Mutating a Minibinder Against a Pseudomonadota Hydrolase, Round by Round

The target is a hydrolase from Pseudomonadota, and the sequence shown may be one domain of it.

Target sequence: MTDPRRLLVIEEARGWLGTPYHHMGRVKGAGTDCLMMLAEIYEAADVVPEIEVPFYSPDWHLHRDAERYLEGMMQYACEIEGPPQPGDIALFKFGRCFAHGAIVIEWPRVIHAWYNAGVLYADATQPQLTGRPVRFFDPFV

The binder sits against a surface built mostly from loops. One stretch runs from P20 to G31, with E50, F55, P58, Y115 and N116 close by, and a helix adds two acids, E40 and E43. The site therefore offers greasy and aromatic surface around H22, V27 and P58, and negative charge at E40, E43 and E50.

The binder is a 63-residue minibinder.

Starting sequence: MITKKDLKRFIEFYFYHRDNQEEVKANPGLFLTEEEFLKGLSKALKEKGMTLEEFEKIAKKLQ

Here is the predicted structure of the unmutated complex.
């Protein structure tokens, strides 16, 4: 790890473990979705400023406009081609767009907010995530 | 204790859930039941030094 804030991101993400899933929720321990969790974690680690996110539809797997919201969030990060480092963002394609974000802990291990489950560790090689197109972003630029 | 930013986030979360019950009921996997919502909110507020009762008094003034 080259940027010390990578450790802060990972420690913050671990503090979110067990937060229930709630569309557009941004409250550690009370409720979050995958997009809002990322916004709060990187802000807490002083990687991004406070980001105000406009309303987006709760039907995440039919989000034709979901890339616009995530692309707006990703204006603070650069896409990378190589293996991701701890603290990087993994963005998975669900349906027609890249609509599901996760924080890389040690690839393929991530932390993400999963619908009907909340914030938990996941492994990108397991059935929920495996075989999906994925793009990686470095927010520490 | 509770920061201005934290309070803003709690208020936004509280009103979103309360004001969008049709969507909440239509999407049980994307939202919490009323009981789960209040329990989680109460726990998160307590960690910031505020009871749910205190919080609801503040929130009701903003309606």
């Amino acid at each position: 790890m080259t940027d010390p804030r990578r450790l802060l991101v990972i420690e913050e993400a671990r503090g979110w473990l067990g937060t229930p899933y709630h569309h557009m929720g941004r409250v550690k321990g009370a409720g979050t979705d995958c997009l809002m969790m990322l916004a709060e974690i990187y802000e807490a680690a002083d990687v991004v400023p406070e980001i105000e996110v406009p309303f987006y539809s709760p039907d995440w797997h039919l989000h034709r406009d979901a890339e616009r919201y995530l692309e707006g969030m990703m204006q603070y990060a650069c896409e990378i081609e190589g293996p991701p480092q701890p603290g990087d963002i993994a963005l998975f394609k669900f349906g027609r767009c890249f609509a599901h974000g996760a924080i890389v802990i040690e690839w393929p291990r991530v932390i993400h907010a999963w619908y009907n489950a909340g914030v938990l560790y996941a492994d990108a090689t397991q059935p929920q995530l495996t075989g999906r197109p994925v793009r990686f972003f470095d927010p520490f630029v | 204790m509770i920061t201005k930013k934290d309070l803003k986030r709690f208020i936004e979360f509280y009103f979103y859930h309360r004001d969008n019950q049709e969507e909440v009921k239509a999407n049980p996997g994307l939202f919490l039941t009323e009981e789960e919502f209040l329990k989680g909110l109460s726990k998160a507020l307590k960690e910031k030094g505020m009871t749910l009762e205190e919080f609801e008094k503040i929130a009701k003034k903003l309606q």

Its first helix lays F13 and Y16 near H22, while K5, K8 and R9 form salt bridges with the target's acids. A loop then carries G29, L30, F31 and L32 across the surface, and a second helix follows. Each round mutates the best design so far, called the baseline. Structures and outcomes alike are computed, not measured: every effect on binding is a call based on how a structure prediction model scored the interface.

The first round tries E23Q, late in the binder's first helix, with F31Y in the loop. The pair is predicted to leave the complex with the target about unchanged, so the starting design remains the baseline. E23 packs on the target's P58, and Q23 hardly reaches it. F31 packs on H22, H23 and P58; Y31 keeps the two histidines but loses P58. L30 also loses its contact with Y21. These losses cost little in the prediction, and the contacts don't explain why.

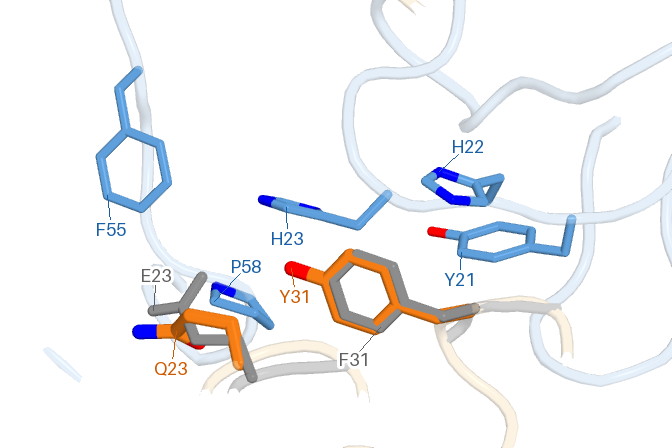
Close-up of F31Y and E23Q near the target's Y21, H22, H23, F55 and P58, with old side chains gray, new ones orange and target residues blue. Only one of the repeated predictions is pictured each time, with dashes for its possible hydrogen bonds; the text follows the consensus of the predictions, so the two can differ.

Next come F13W, in the middle of the first helix, and A44E, in the second. I'd call this pair a loser for binding the target, with a large predicted drop, and the baseline stays put. F13 packs on the target's H22, G25, V27, A30 and G31, while A44 only grazes V27, K28 and A30. The model finds no reliable placement for the variant, so its new contacts can't be read. Tryptophan's extra bulk may be too much for a spot already touching five residues, but A44E could share the blame.

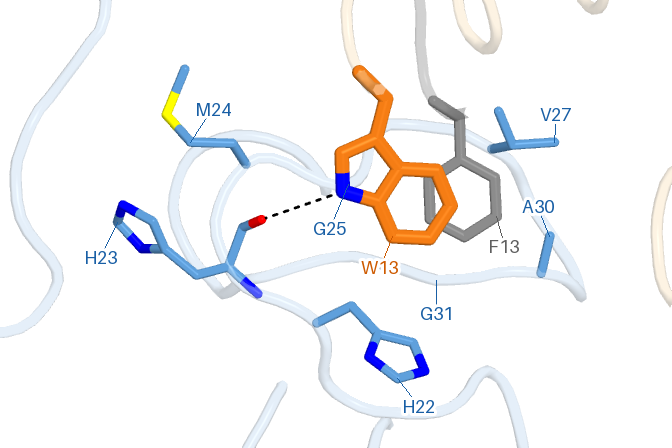
Close-up of F13W beside the target's H22, H23, M24, G25, V27, A30 and G31.

This round pairs F13Y, at that same helix position, with L30R in the loop. Together they leave the binder about equally good, by prediction, and the baseline is kept. Y13 holds all five of F13's contacts, and its side chain adds a hydrogen bond to the backbone of the target's A30. R30 keeps the backbone pairing with H23 and the packing on P58 and Y115, but loses Y21. Elsewhere, R9 gains a salt bridge with E43, L32's backbone bonds to H22 and F37 packs on H22. Against that, Y16 and H17 lose their contacts with H22, and G29 loses its backbone bond with N116. This mix of gains and losses fits a near tie.

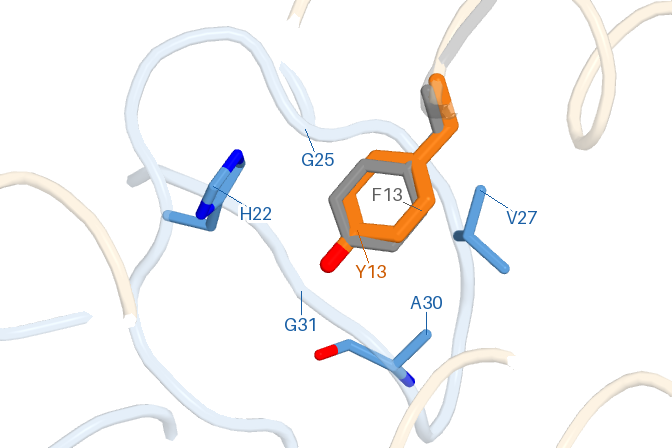
Close-up of F13Y with the target's H22, G25, V27, A30 and G31.

L30E in the loop now joins F37L in the second helix. In the model, this variant behaves as a binder roughly equivalent to the baseline, which doesn't change. E30 keeps the backbone pairing with the target's H23 and the packing on P58 and Y115, losing only Y21, just as R30 did. L37 grazes H22 much as F37 does. L32's backbone gains a hydrogen bond to H22, Y16 lets go of H22, and H17 trades its hydrogen bond there for packing. Position 30 may tolerate either charge because its backbone bond survives both.

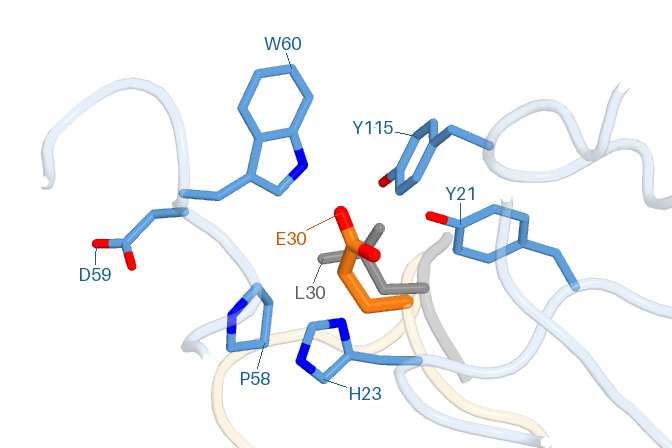
Close-up of L30E near the target's Y21, H23, P58, D59, W60 and Y115.

The mutations here are R9E, in the first helix, and N27D, in the loop after it. Through them the binder is modified and its predicted affinity for the target falls, so the baseline stands. R9 packs on the target's R26 and makes salt bridges with E40 and E50, despite R26's like charge nearby. E9 instead sits close to E40 and E43, acid facing acid. D27 gains a hydrogen bond to Y115 and packs on it, while E23 loses P58 and L30 loses Y21. Repulsion between the acids is a likely reason for the drop, though R9E isn't tested alone.

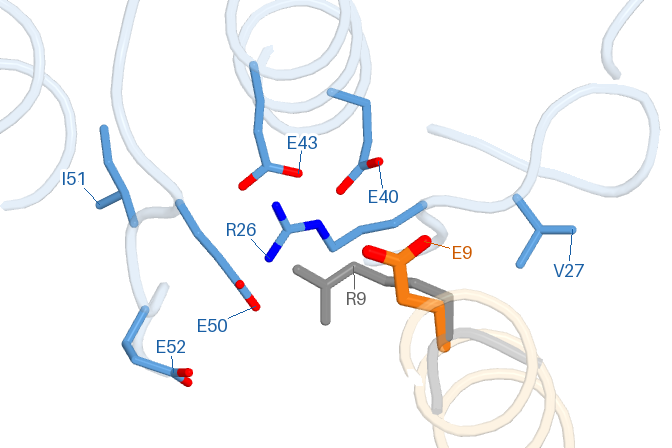
Close-up of R9E among the target's R26, V27, E40, E43, E50, I51 and E52.

F13Y returns, now with G40A in the second helix. This pair is predicted to stabilize the complex with the target, and the double mutant becomes the new baseline. Y13 again keeps F13's five contacts and adds its side-chain hydrogen bond to the backbone of A30. G40 only grazes G29 and A30 on the target, whereas A40 packs on A30, and nearby A44 now does too. The small nonpolar gain around A30 may help, but the pair doesn't show how much each mutation contributes.

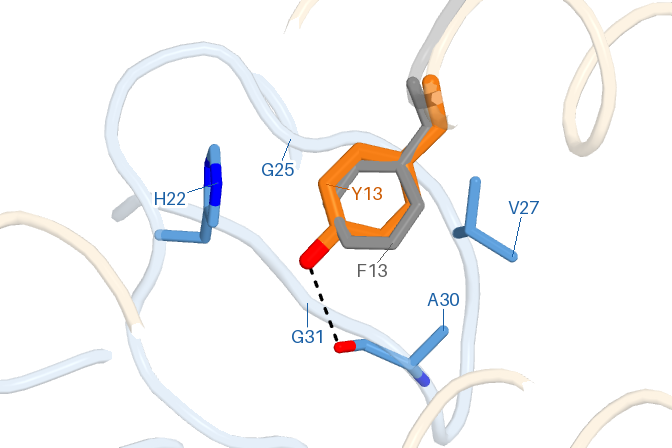
Close-up of F13Y with the target's H22, G25, V27, A30 and G31, in the pairing with G40A.

A single mutation follows: E23L, near the end of the first helix. I'd call E23L a winner for binding the target, by prediction, and it is carried forward. E23 packs only on the target's P58; L23 packs on both P58 and F55. The likely reason is polarity: a greasy leucine suits a proline and an aromatic ring better than a charged glutamate does. Since nothing else changes, the predicted gain belongs to this mutation.

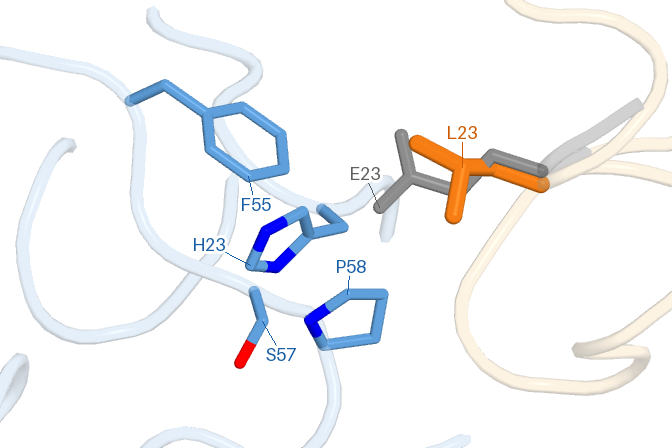
Close-up of E23L near the target's H23, F55, S57 and P58.

Three mutations come together here: M1G at the start of the chain, and D6E and Y16F in the first helix. The trio leaves the binder a stronger one, as predicted, and becomes the baseline. Positions 1 and 6 have no steady contact with the target before or after. Y16 packs on H22 and M24; F16 keeps both and adds F55. Losing the polar hydroxyl may suit this greasy contact, but no variant separates Y16F from its two companions.

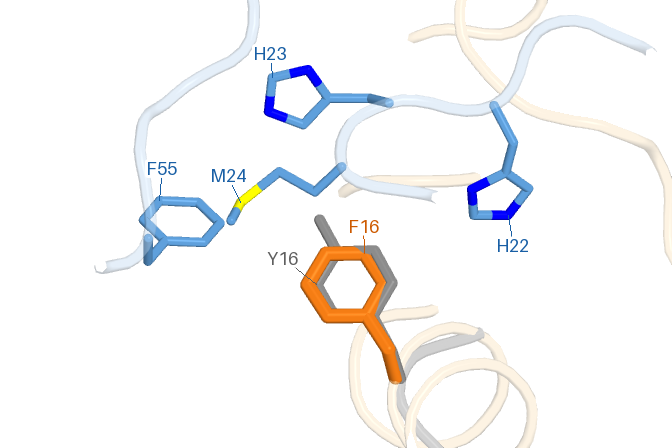
Close-up of Y16F beside the target's H22, H23, M24 and F55.

This round changes two loop positions, G29L and L32F, plus A40D in the second helix. The variant behaves, by prediction, as a badly compromised binder, and the baseline is retained. G29 pairs backbone to backbone with the target's N116, L32 packs on P20 and H22, and A40 packs on A30. With the mutations, the model can't place the binder with confidence, so there are no new contacts to compare. A charged aspartate is a poor match for A40's nonpolar contact, but the three changes can't be told apart.

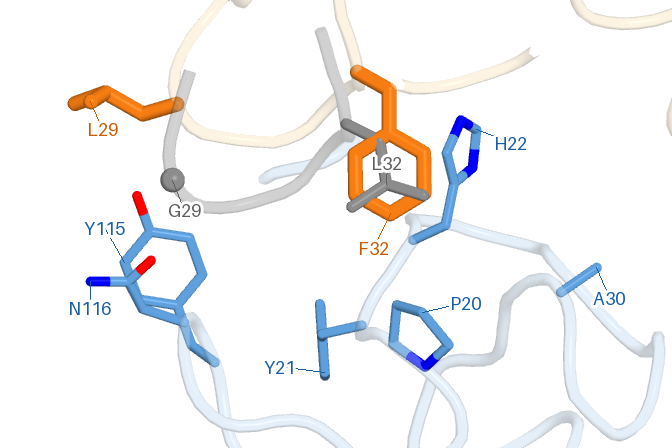
Close-up of L32F and G29L near the target's P20, Y21, H22, A30, Y115 and N116.

L41I, in the second helix, is tried alone. It is through L41I that the binder is modified, and its predicted affinity for the target holds about steady, so the baseline is unchanged. Leucine and isoleucine both just graze the target's A30. They are similar in size and equally greasy, which fits the small effect. K8 gains a salt bridge with E52, yet no clear benefit shows.

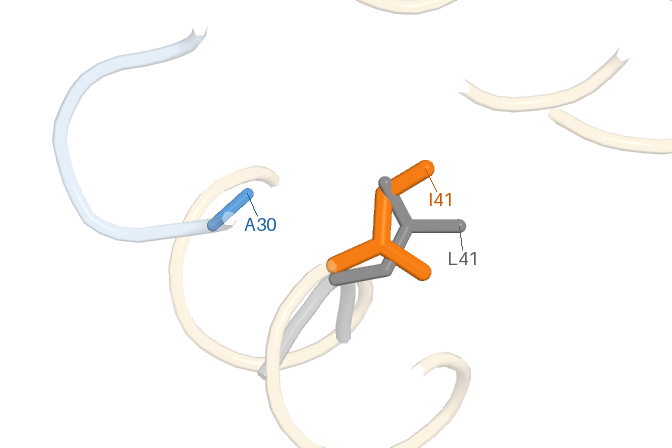
Close-up of L41I beside the target's A30.

The next trio is F16H in the first helix, L32I in the loop and A44F in the second helix. Together they are predicted to destabilize the complex with the target severely, and the baseline remains. F16 packs on H22, M24 and F55, but H16 only skims that area. L32 packs on P20 and H22, while I32 makes just glancing contacts. A44 packs on G29 and A30, and F44 has no steady contact at all. H17 also loses its hydrogen bond to H22. Packing weakens at all three positions, which fits the large drop without singling out a cause.

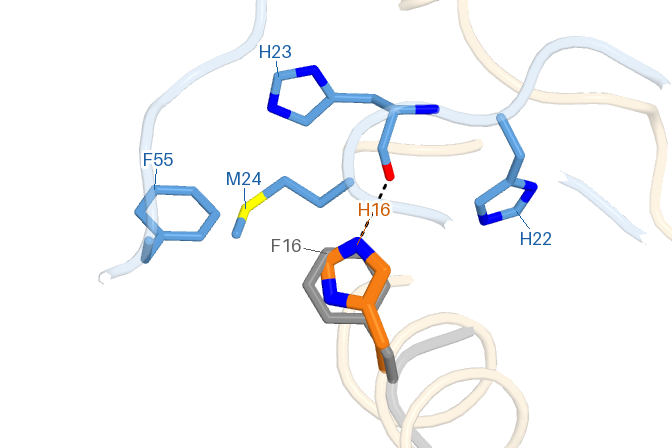
Close-up of F16H near the target's H22, H23, M24 and F55.

R9K and L23K in the first helix are now combined with N27T in the loop. I'd call the trio a loser for binding the target, by a wide predicted margin, and the baseline is kept. K9 still makes salt bridges, now with E40 and E43, but gives up E50 and the packing on R26. K23 stays on F55 but loses P58, T27 loses its own packing on P58, and F16 lets go of H22. Replacing greasy L23 with a charged lysine is a plausible part of the problem, though the trio can't prove it.

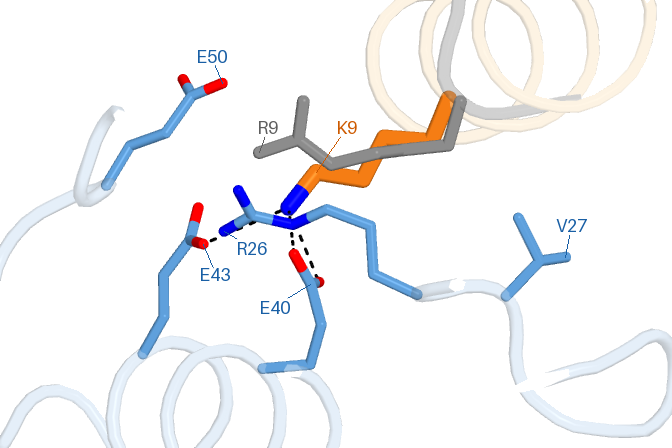
Close-up of R9K among the target's R26, V27, E40, E43 and E50.

Y13R, in the first helix, is paired with L32S in the loop. The two leave the binder much weaker, according to the prediction, and the baseline holds. Y13 packs on H22, G25, V27, A30 and G31 and bonds to A30's backbone, while L32 packs on P20 and H22. The variant's placement is too uncertain to show what replaces those contacts. Putting a charged chain where an aromatic ring packs may be costly, but trading leucine for small, polar serine could matter as well.

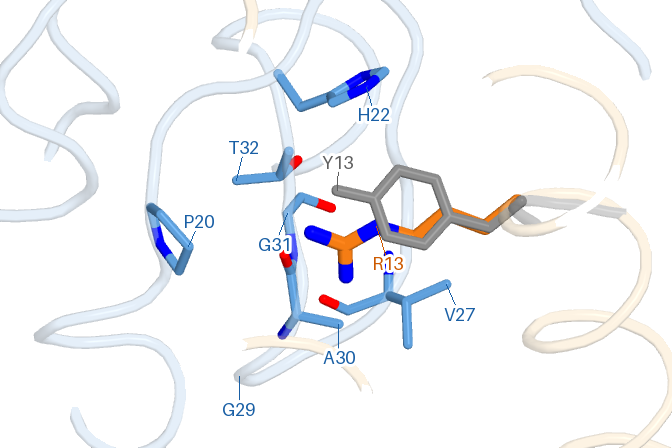
Close-up of Y13R, laid onto the earlier design's pose, with the target's P20, H22, V27, G29, A30, G31 and T32.

Here R9Q, in the first helix, meets F31A in the loop and F37R in the second helix. In the model, this variant behaves as a severely compromised binder, and the baseline doesn't move. R9 makes salt bridges with the target's E40 and E50, F31 packs on H22, H23 and P58, and F37 only grazes H22. No dependable arrangement emerges for the mutant, so its contacts are unknown. Uncharged glutamine can't form R9's salt bridges, a reasonable suspect among three changes.

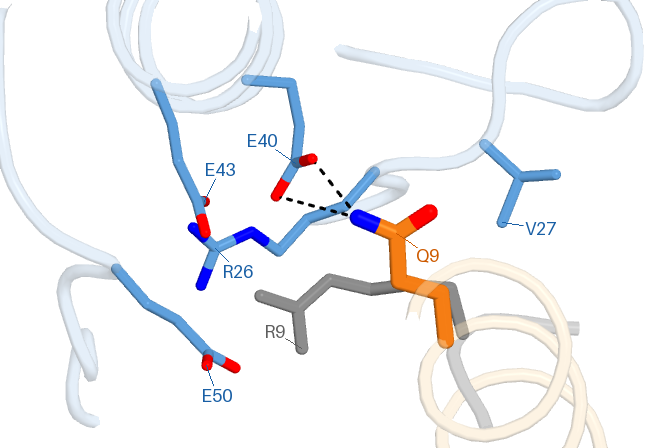
Close-up of R9Q near the target's R26, V27, E40, E43 and E50.

F31Y, seen in the first round beside E23Q, is now tested alone in the loop. It is through F31Y that the binder is modified, and its predicted affinity for the target falls, so the baseline stays. Y31 keeps H22 and H23 but again loses P58. This time the neighbors suffer too: F16 drops M24 and F55, and N27 drops P58. The lost packing fits the decline, and the added polar hydroxyl may be what disturbs it.

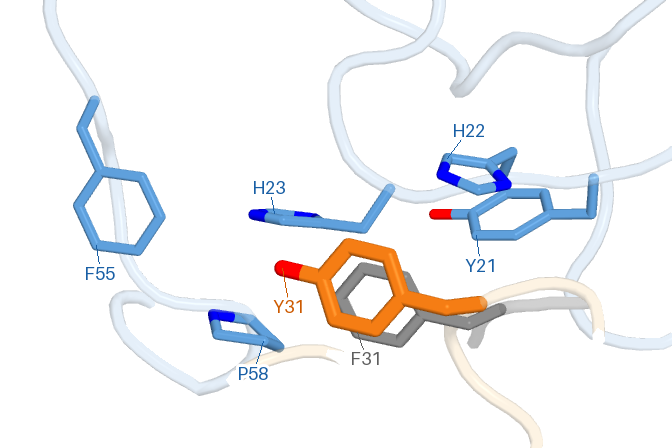
Close-up of F31Y with the target's Y21, H22, H23, F55 and P58.

Three neighboring loop positions change at once: G29M, F31D and L32W. The trio is predicted to destabilize the complex with the target by a large margin, and the baseline is left as it was. G29 has its backbone pairing with N116, F31 packs on H22, H23 and P58, and L32 packs on P20 and H22. The model gives no trustworthy pose for the variant. Aspartate swaps F31's greasy ring for a charge, a likely handicap, but any of the three could be responsible.

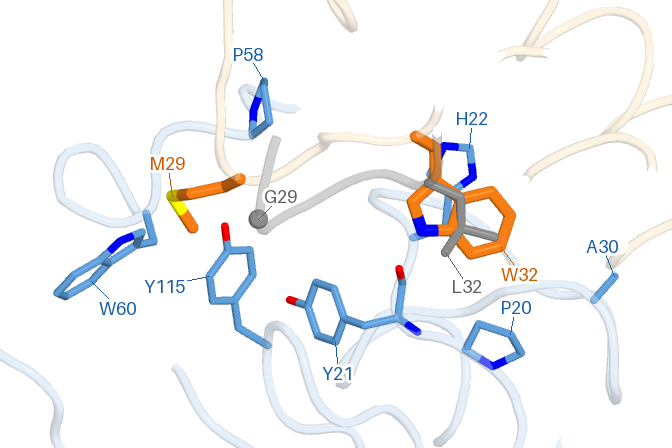
Close-up of L32W and G29M near the target's P20, Y21, H22, A30, P58, W60 and Y115.

A40L, in the second helix, is a single mutation. I'd call A40L a loser for binding the target, by prediction, and the baseline is retained. A40 packs on the target's A30; L40 packs on P20 instead, and A44 loses its contact with G29. Leucine is just as greasy as alanine, so its larger size is the likelier trouble.

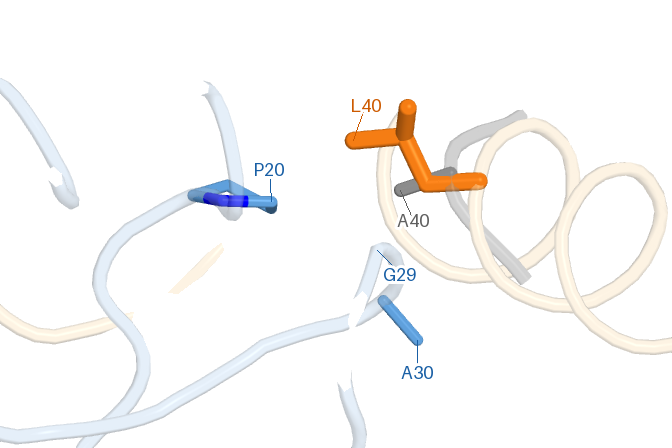
Close-up of A40L beside the target's P20, G29 and A30.

The last round combines K5R in the first helix, F31V in the loop and A40H in the second helix. The trio leaves the binder weaker, as predicted, and the baseline stands. R5 keeps K5's salt bridges with E40 and E43 but sits close to like-charged R26. V31 holds only H22, losing H23 and P58, while H40 packs on P20 as well as A30. K8 and R9 both gain salt bridges with E52, though E12 now lies near that same acid. Valine's smaller side chain may be one cost, and the new salt bridges don't make up the difference.

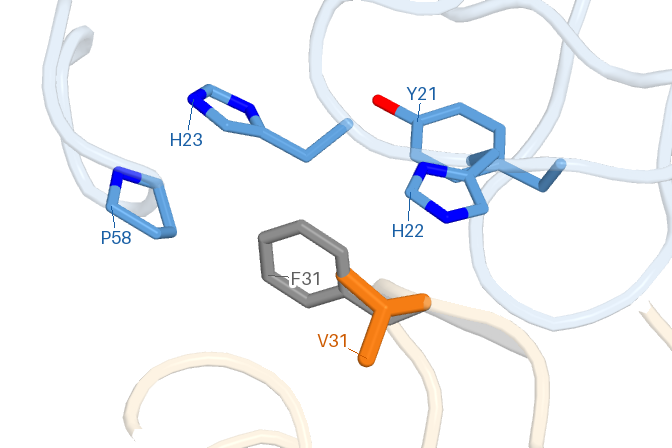
Close-up of F31V near the target's Y21, H22, H23 and P58.

The best design is therefore the one carrying F13Y, G40A, E23L, M1G, D6E and Y16F. It is predicted to be far better than the starting design, though whether it really binds is unknown.

Final sequence: GITKKELKRFIEYYFFHRDNQELVKANPGLFLTEEEFLKALSKALKEKGMTLEEFEKIAKKLQ

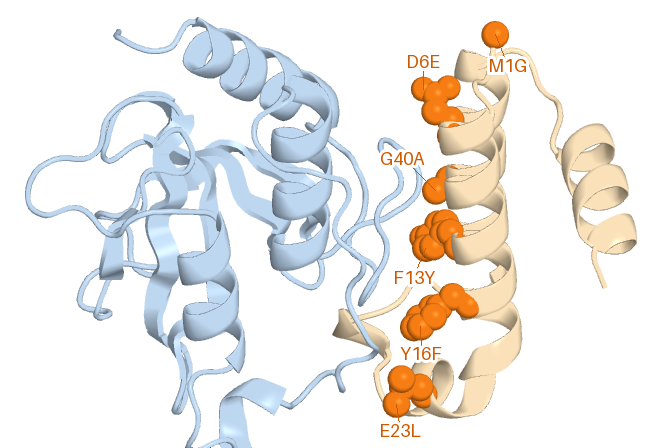
The whole final complex, with the target pale blue, the binder pale orange and the side chains that differ from the start shown as orange spheres.

What does this target want from a binder? The predictions favor an aromatic ring at position 13, against H22, V27 and A30. Tyrosine keeps phenylalanine's packing and adds a hydrogen bond, whereas the variants with tryptophan or arginine there fare far worse, always with a partner mutation. Position 16 seems to suit phenylalanine, close to H22, M24 and F55, though its gain came in a trio. Position 23 gives the cleanest lesson: leucine, tested alone, beats glutamate against F55 and P58.

In the loop, phenylalanine is the safest choice at 31. Tyrosine is worse when tested alone on the later baseline, and no group containing alanine, valine or aspartate does well. Leucine at 32 and glycine at 29 are also best kept, since every group that changes them drops sharply. Position 30 is more forgiving: arginine and glutamate each come out about level, in pairs.

Across from E40, E43 and E50, the predictions favor positive charge. Arginine is the best residue seen at 9, and the groups with glutamate, glutamine or lysine there all lose ground. K5 and K8 support the same pattern, but K5 changes only within a trio and K8 is never mutated.

On the second helix, small is the theme near G29 and A30. Alanine at 40 is favored over leucine in a direct test, and alanine at 44 looks worth keeping. What to avoid, then, is bulk against A30, acid facing the target's acids, and charge or extra polarity where greasy side chains pack on H22, F55 and P58.